A glutamate set among leucines and arginines marks this helical face of ferritin from Desulfuromonadales. Both helices of an 80-residue minibinder reach it in the starting design.

Target sequence: MPLVLKSRSDMSREIQRALKKMIQVELDAMHYYRQATRHMKDKGAINHFNQLAQEEQEHAQSFYEIYVGDDLPSFTEMMRTQPEDSPLVQSIDGDLLARLDERQALQLAIRLEQEVEGLLRRLVLSTGDPAVKAVVEKNADSTLNHLQLIQQDYQRLYGDLSG

Starting binder: MTDEEIEKVDELASEAFPKEKEKVYKKAEKKIKKAIKKKGHITDAEVIEIRVDAYVFFLSFKIGSIIKKAIKKVEEENEQ

Predicted structure:
């Protein structure tokens, strides 16, 4: 009976607020990957960052498509948000972005992907809505692939992370 | 920055990340406990929202701050 006692609109409301935040998290990651390539030299790593930026846009779009609230602009309009308006880019600030070299950009990417995957895995475990669960899980799996790709770039360029 | 300075920044950030992450998540757990004491219960949806907020806060504000502080510390040591 507990599963029936909770209103689907109440569970959907908290989940919808989480989806709204996840749209911004993925757009923040996209903005980071676009900005960070400016300080990189290895063509392979740059290509991967550009690929990941595109995939973060796709992640954000997938969350946007299952969001049912009416308080967001169109996804096209959200995509036109300037990178410097991103909370993640703001917390790094322009001086830090100008100082990040390639090694640091890869290290930050690894940290970001680890945290985003963790968040998505917890959201998968916490939602009962099968459609939301499927989208979140697909994005969590993609995020794990991002992490592995960037870790391989780091190892190739700078050696074993463990030493 | 030199390669040595970059390695020092990474070392400092690696030490700070788990500690700062634990602080943020402990605050979220305290919010959950406070809500239980105030209302006598908490729903799974409320727990999810509090934890999601903590994770988003860490992602958006603490990751950059940790790296910025590590860079400043290395720069201060090199001014000696």
């Amino acid at each position: 009976m507990p599963l029936v006692l909770k209103s689907r609109s109440d569970m959907s409301r908290e989940i919808q607020r989480a989806l709204k935040k996840m749209i911004q998290v993925e757009l923040d990651a996209m903005h980071y990957y676009r900005q960070a390539t400016r300080h990189m030299k290895d063509k392979g790593a740059i290509n991967h960052f550009n690929q990941l930026a595109q995939e973060e846009q796709e992640h954000a779009q997938s969350f946007y498509e299952i969001y049912v609230g009416d308080d967001l602009p169109s996804f096209t309009e959200m995509m036109r948000t300037q990178p410097e308006d991103s909370p993640l880019v703001q917390s790094i600030d322009g001086d830090l972005l100008a100082r990040l070299d390639e090694r640091q950009a890869l290290q930050l990417a690894i940290r970001l992907e680890q945290e985003v995957e963790g968040l998505l895995r917890r959201l998968v475990l916490s939602t009962g809505d099968p459609a939301v669960k499927a989208v979140v899980e697909k994005n969590a799996d993609s995020t794990l692939n991002h992490l592995q790709l960037i870790q391989q770039d780091y190892q190739r360029l700078y050696g074993d992370l463990s030493g | 920055m030199t390669d040595e300075e970059i390695e020092k920044v990474d070392e400092l950030a690696s030490e700070a990340f788990p500690k700062e992450k634990e602080k943020v998540y402990k605050k979220a757990e305290k919010k959950i406990k406070k809500a239980i004491k105030k209302k006598g219960h908490i729903t799974d949806a409320e727990v999810i929202e509090i934890r999601v907020d903590a994770y988003v806060f860490f992602l958006s504000f603490k990751i950059g701050s940790i790296i910025k502080k590590a860079i400043k510390k290395v720069e201060e040591e090199n001014e000696q």

Every structure here is predicted, and every outcome comes from scoring the modelled interface, not from measurement.

That glutamate is the target's E115. Binder helix 1 makes mostly polar contacts along the target's R103, Q107, R111 and E115, while helix 2 lays nonpolar side chains against its L108, L112 and L119. Each mutant is made from the baseline, the best binder so far.

The first mutant is E11R/E46Q, replacing a glutamate on each helix, neither in steady contact with the target. It is superior by the score and becomes the baseline. R11 finds no partner, but Q46 rests against target E14, and binder L59 and F61 pick up target V25 and P87. Removing negative charge near E14 may help, though the two mutations are not separated.

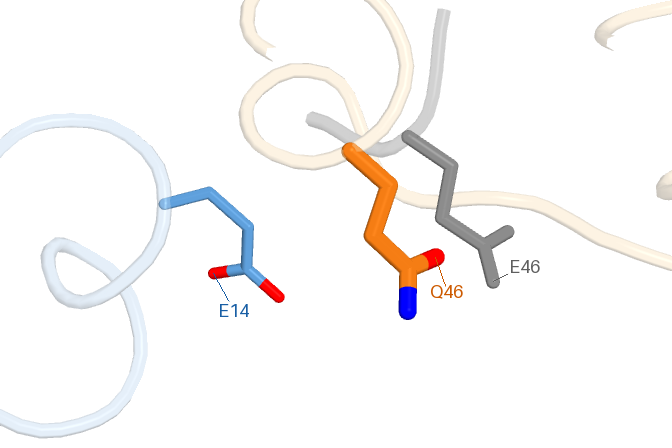
E46Q beside target E14, with the old side chain gray, the new one orange and the target blue. The close-ups each come from a single predicted structure, whose polar contacts are dashed; the discussion ignores those that don't recur across predictions.

K21G removes the helix 1 lysine that lies against target E115 and forms a salt bridge with it. Predicted affinity is far lower. Glycine makes no lasting contact, so the likely cost is the lost charge pair, perhaps compounded by a more flexible helix.

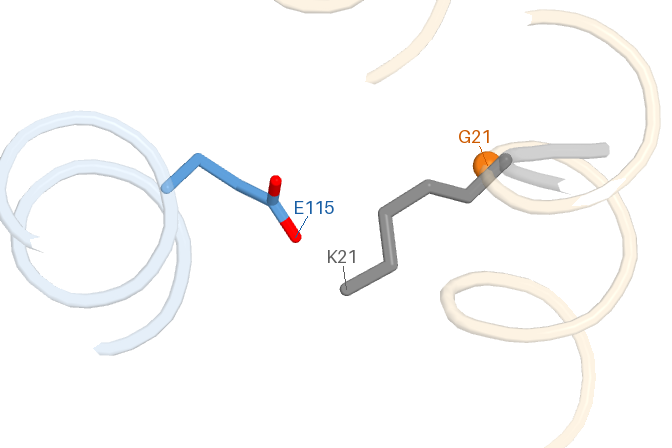
K21G with target E115.

F58Y/I71A alters two helix 2 residues, which touch target E115 and L96 respectively. The mutant is less likely to bind, by the model. Y58 still meets E115, whereas A71 hardly reaches L96. Lost nonpolar packing is a plausible cause, but the added hydroxyl could also contribute.

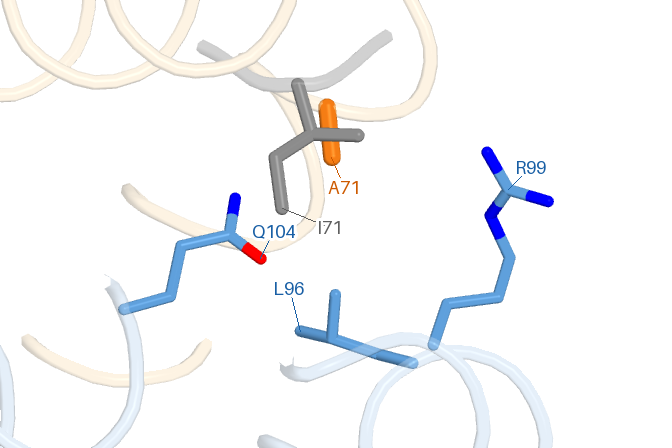
I71A near target L96, R99 and Q104.

L59N puts an amide midway along helix 2, where leucine contacts target V25, E115 and V116. It is far inferior by the score, and the model cannot place the binder with confidence. Burying a polar group against those valines probably costs hydration without supplying hydrogen bonds in return.

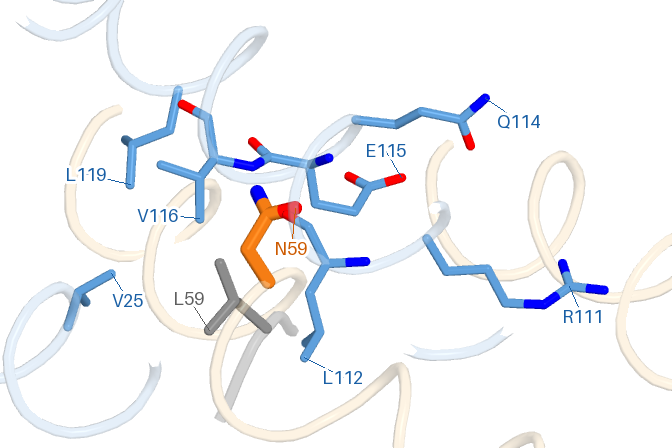
L59N laid onto the earlier pose, among target residues including V25, L112, E115 and V116.

Y55V trims a helix 2 tyrosine that lies across target L119 and R122. Predicted affinity is much higher, and the mutation is carried forward. Valine keeps only L119. On helix 1, V9 and D10 gain packing against target Q104 and R103, while helix 2 loses contact with target V25. A smaller side chain may let the whole binder seat better.

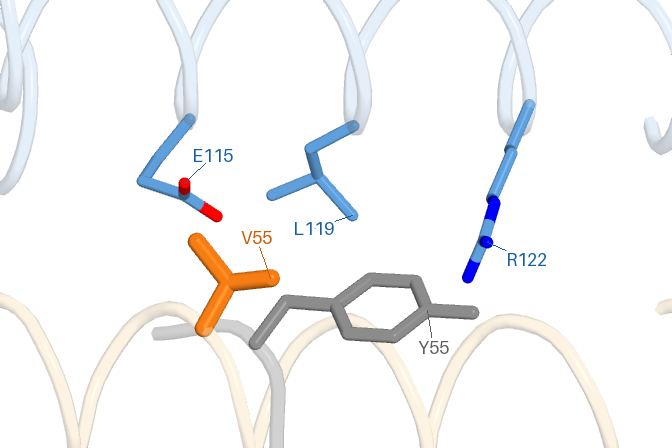
Y55V with target E115, L119 and R122.

E7D/I63V shortens two side chains: E7 on helix 1 touches target R103, and I63 on helix 2 sits among target L108, R111 and L112. By the model, binding is much less likely. D7 forms a salt bridge with R103, but V63 only grazes L108, and the recent gains at binder V9 and D10 disappear. I suspect an underfilled pocket, although either mutation could be responsible.

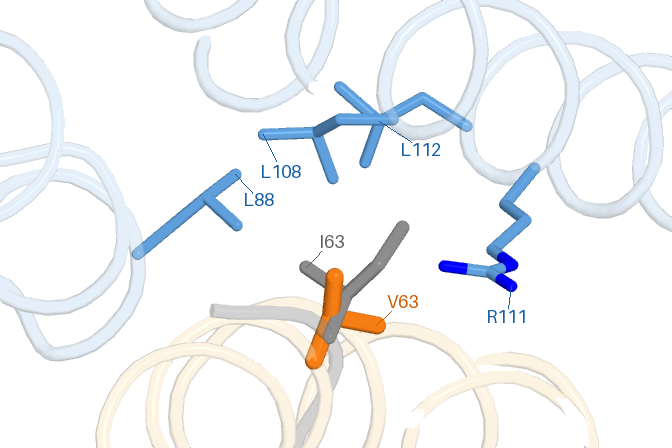
I63V among target L88, L108, R111 and L112.

In F17L/S60A, the outgoing helix 1 ring covers target Q107 and R111, and the helix 2 serine contacts target P87 and S91. This pair is far inferior by the score. A60 preserves the P87 packing and a backbone hydrogen bond to S91, but L17 holds only R111, and the start of helix 1 loses packing. That points tentatively to the missing ring.

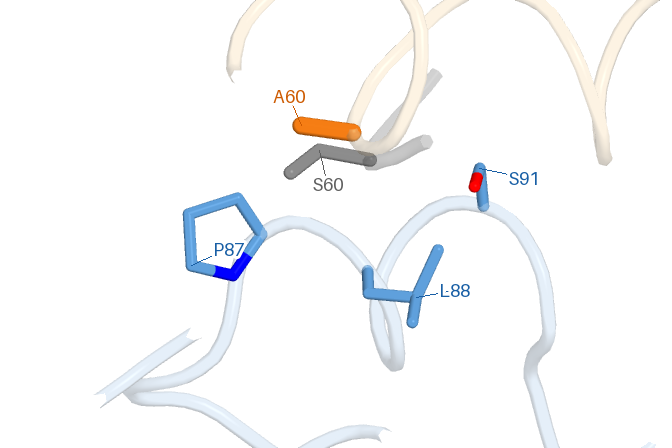
S60A beside target P87, L88 and S91.

F17Y/I63L changes the ring over target Q107 and R111 together with the isoleucine against target L108, R111 and L112. The mutant is more likely to bind, by the model, and becomes the baseline. Y17 keeps both partners, while L63 adds target I92 to the existing contacts. Leucine's branching may fit this hollow better, but the credit belongs to the pair.

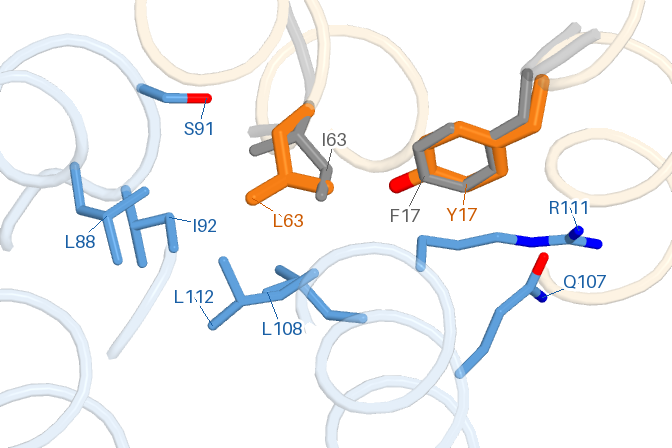
I63L and F17Y with target residues including I92, Q107, L108, R111 and L112.

S14Q/S60Q lengthens two serines. S14 on helix 1 hydrogen-bonds to target Q107 and S162, while S60 touches target P87 and Q90 and pairs its backbone with that of S91. Predicted affinity is lower. Q14 merely brushes its neighbours, and Q60 keeps P87 and a bond to S91 but gives up Q90. The lost hydrogen bonds at position 14 may explain the decline.

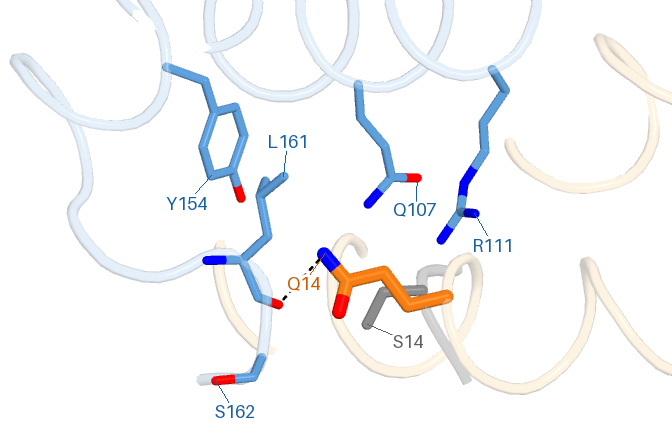
S14Q near target Q107, R111, Y154, L161 and S162.

V9L/Y17Q acts on helix 1, where V9 meets target Q104 and Y17 covers target Q107 and R111. By the score it is far inferior. The binder adopts a different pose in which neither new residue has a steady partner. Loss of the flat aromatic surface, extra bulk at position 9, or both may disfavor the earlier arrangement.

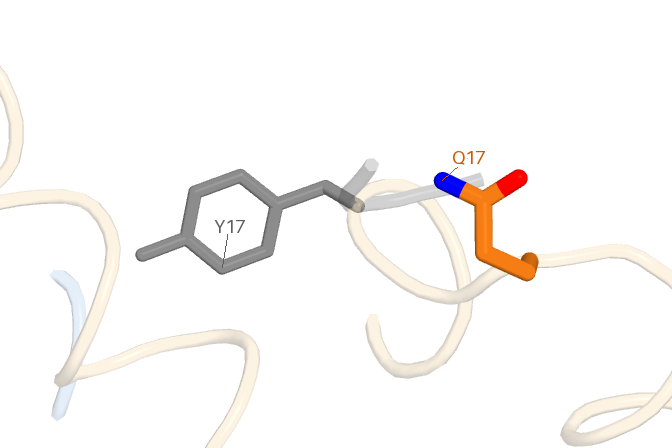
Y17Q, with the old binder laid onto the new pose.

E7D/Y17Q combines that replacement of the ring with a shorter acid at the contact with target R103. Binding is far less likely, by the model, and no reliable arrangement emerges from which to read contacts. Every mutant lacking an aromatic residue at 17 has fared badly, suggesting that the ring matters, though each carries a second mutation.

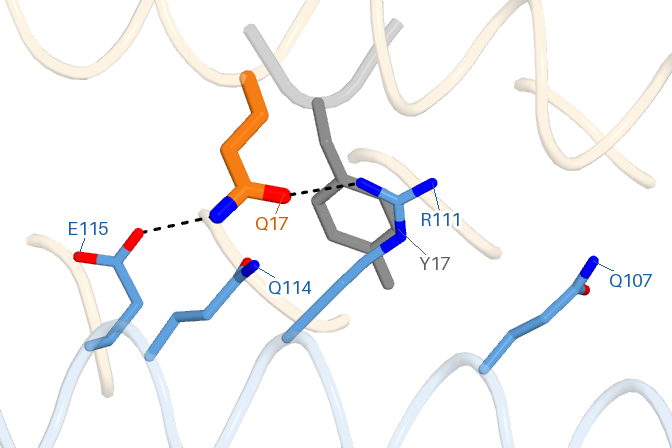
Y17Q with target Q107, R111, Q114 and E115.

D44P/K72D changes opposite ends of helix 2, where D44 skims target S126 and K72 has no steady partner. Predicted affinity is essentially unchanged, so the baseline stays. P44 remains marginal and D72 forms a salt bridge with target R99, while binder Q46 loses target E14. A peripheral charge pair probably gains little over contact with water.

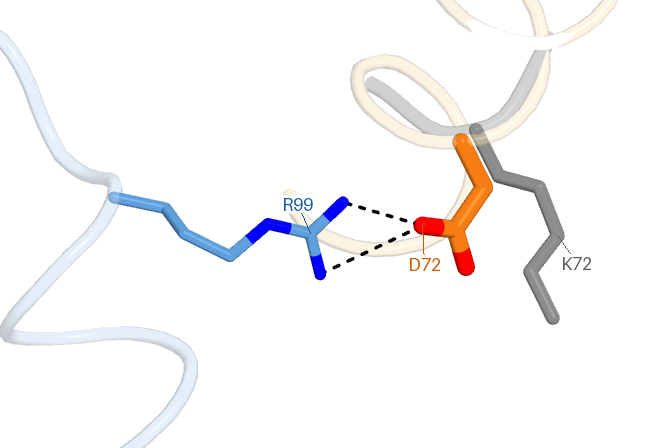
K72D beside target R99.

P18S/F58R replaces a helix 1 proline against target G163 and the helix 2 phenylalanine against target E115. Predicted affinity is much lower, and the binder's placement becomes uncertain. Arginine might seem a natural partner for glutamate, but the ring's packing may matter more, or removing proline may reshape helix 1.

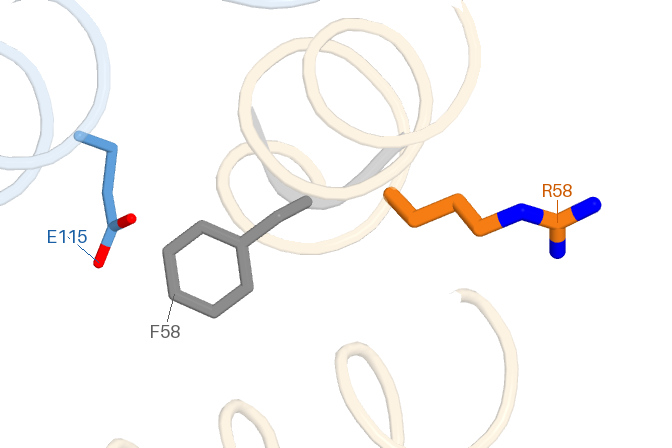
F58R beside target E115.

S60Q/K72D revisits the serine against target P87, Q90 and S91, along with the unpartnered lysine. It is about level with the baseline by the score and is not kept. Q60 retains those contacts and adds a backbone hydrogen bond with P87, and D72 again pairs with target R99. Glutamine thus seems tolerable at 60, which casts suspicion on S14Q in the earlier pair.

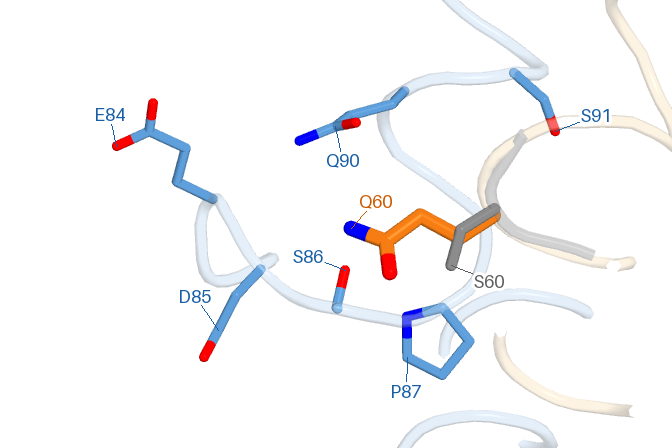
S60Q among target residues including P87, Q90 and S91.

D44P now comes alone, at the aspartate that just reaches target S126. By the model, it is about as likely to bind, and the baseline stands. Proline touches S126 just as lightly, and binder V52 gains target K21. Helix beginnings often accommodate proline, which may explain the tolerance.

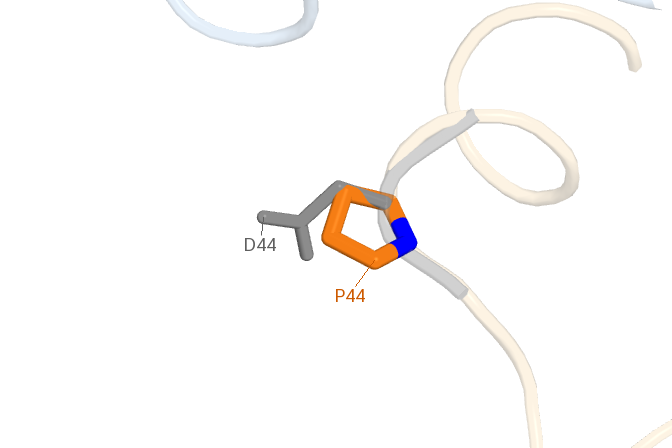
D44P on the binder.

E7R reverses the charge of the helix 1 residue lying against target R103. Predicted affinity hardly changes, and E7 is retained. R7 barely reaches R103, and binder S14 loses its bond to target S162. An acid at 7 therefore looks dispensable, hinting that the E7D mutants suffer mainly from their other mutations.

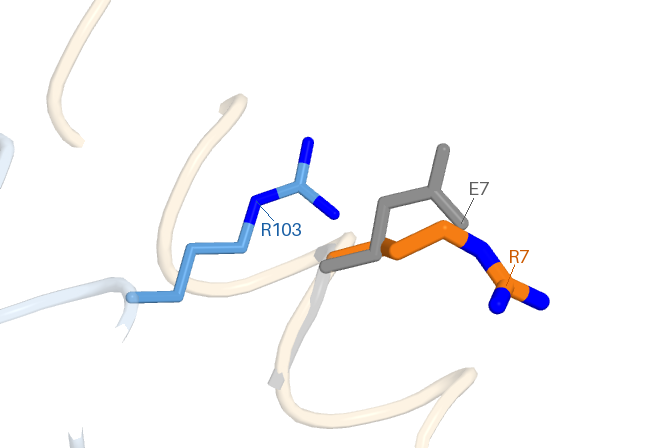
E7R beside target R103.

A13I/I67V enlarges a helix 1 alanine that grazes target Q107 and shrinks a helix 2 isoleucine against target Q104 and L108. The result is comparable by the score, and neither mutation is kept. I13 now packs against Q107, while V67 shifts to target L96. Gains and losses may simply cancel.

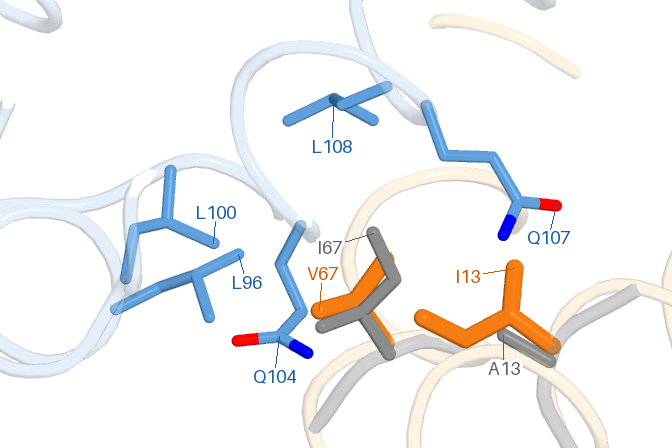
I67V and A13I with target L96, L100, Q104, Q107 and L108.

V52M lengthens the helix 2 side chain between target A18 and L119. This mutant is inferior by the score. Methionine keeps both partners and reaches target L123, but binder I48 loses L123, and binder Q46 and V56 lose target E14 and K21. The longer chain probably displaces its neighbours.

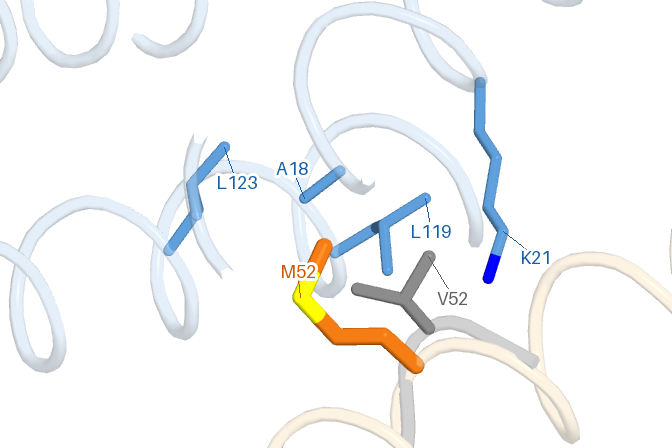
V52M among target A18, K21, L119 and L123.

The best design overall carries E11R/F17Y/E46Q/Y55V/I63L, with a confidently modelled interface and far higher predicted affinity than the start.

Final binder: MTDEEIEKVDRLASEAYPKEKEKVYKKAEKKIKKAIKKKGHITDAQVIEIRVDAVVFFLSFKLGSIIKKAIKKVEEENEQ

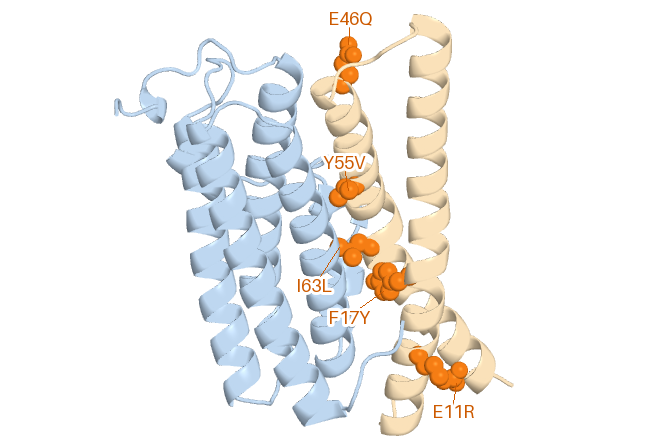
The final complex, with the target pale blue, the binder pale orange and side chains that differ from the start as orange spheres.

For this target, the predictions favor closely fitted nonpolar side chains along binder helix 2. Single mutations give the clearest evidence: valine over methionine at 52 and over tyrosine at 55, both beside target L119, and leucine over asparagine at 59. Paired mutations suggest leucine at 63, in the hollow by target I92, L108 and L112, and keeping binder F58 and I71.

On helix 1, the predictions favor lysine at 21 to pair with target E115 and, less certainly, an aromatic ring at 17 over target Q107 and R111 and a small hydrogen-bonding serine at 14. Binder positions 7, 44, 60 and 72 tolerate some substitutions, but added peripheral salt bridges bring no computed gain. The changes to avoid, by the model, are removing that lysine or ring, putting a polar group at 59, shrinking 63, and adding bulk beside target L119.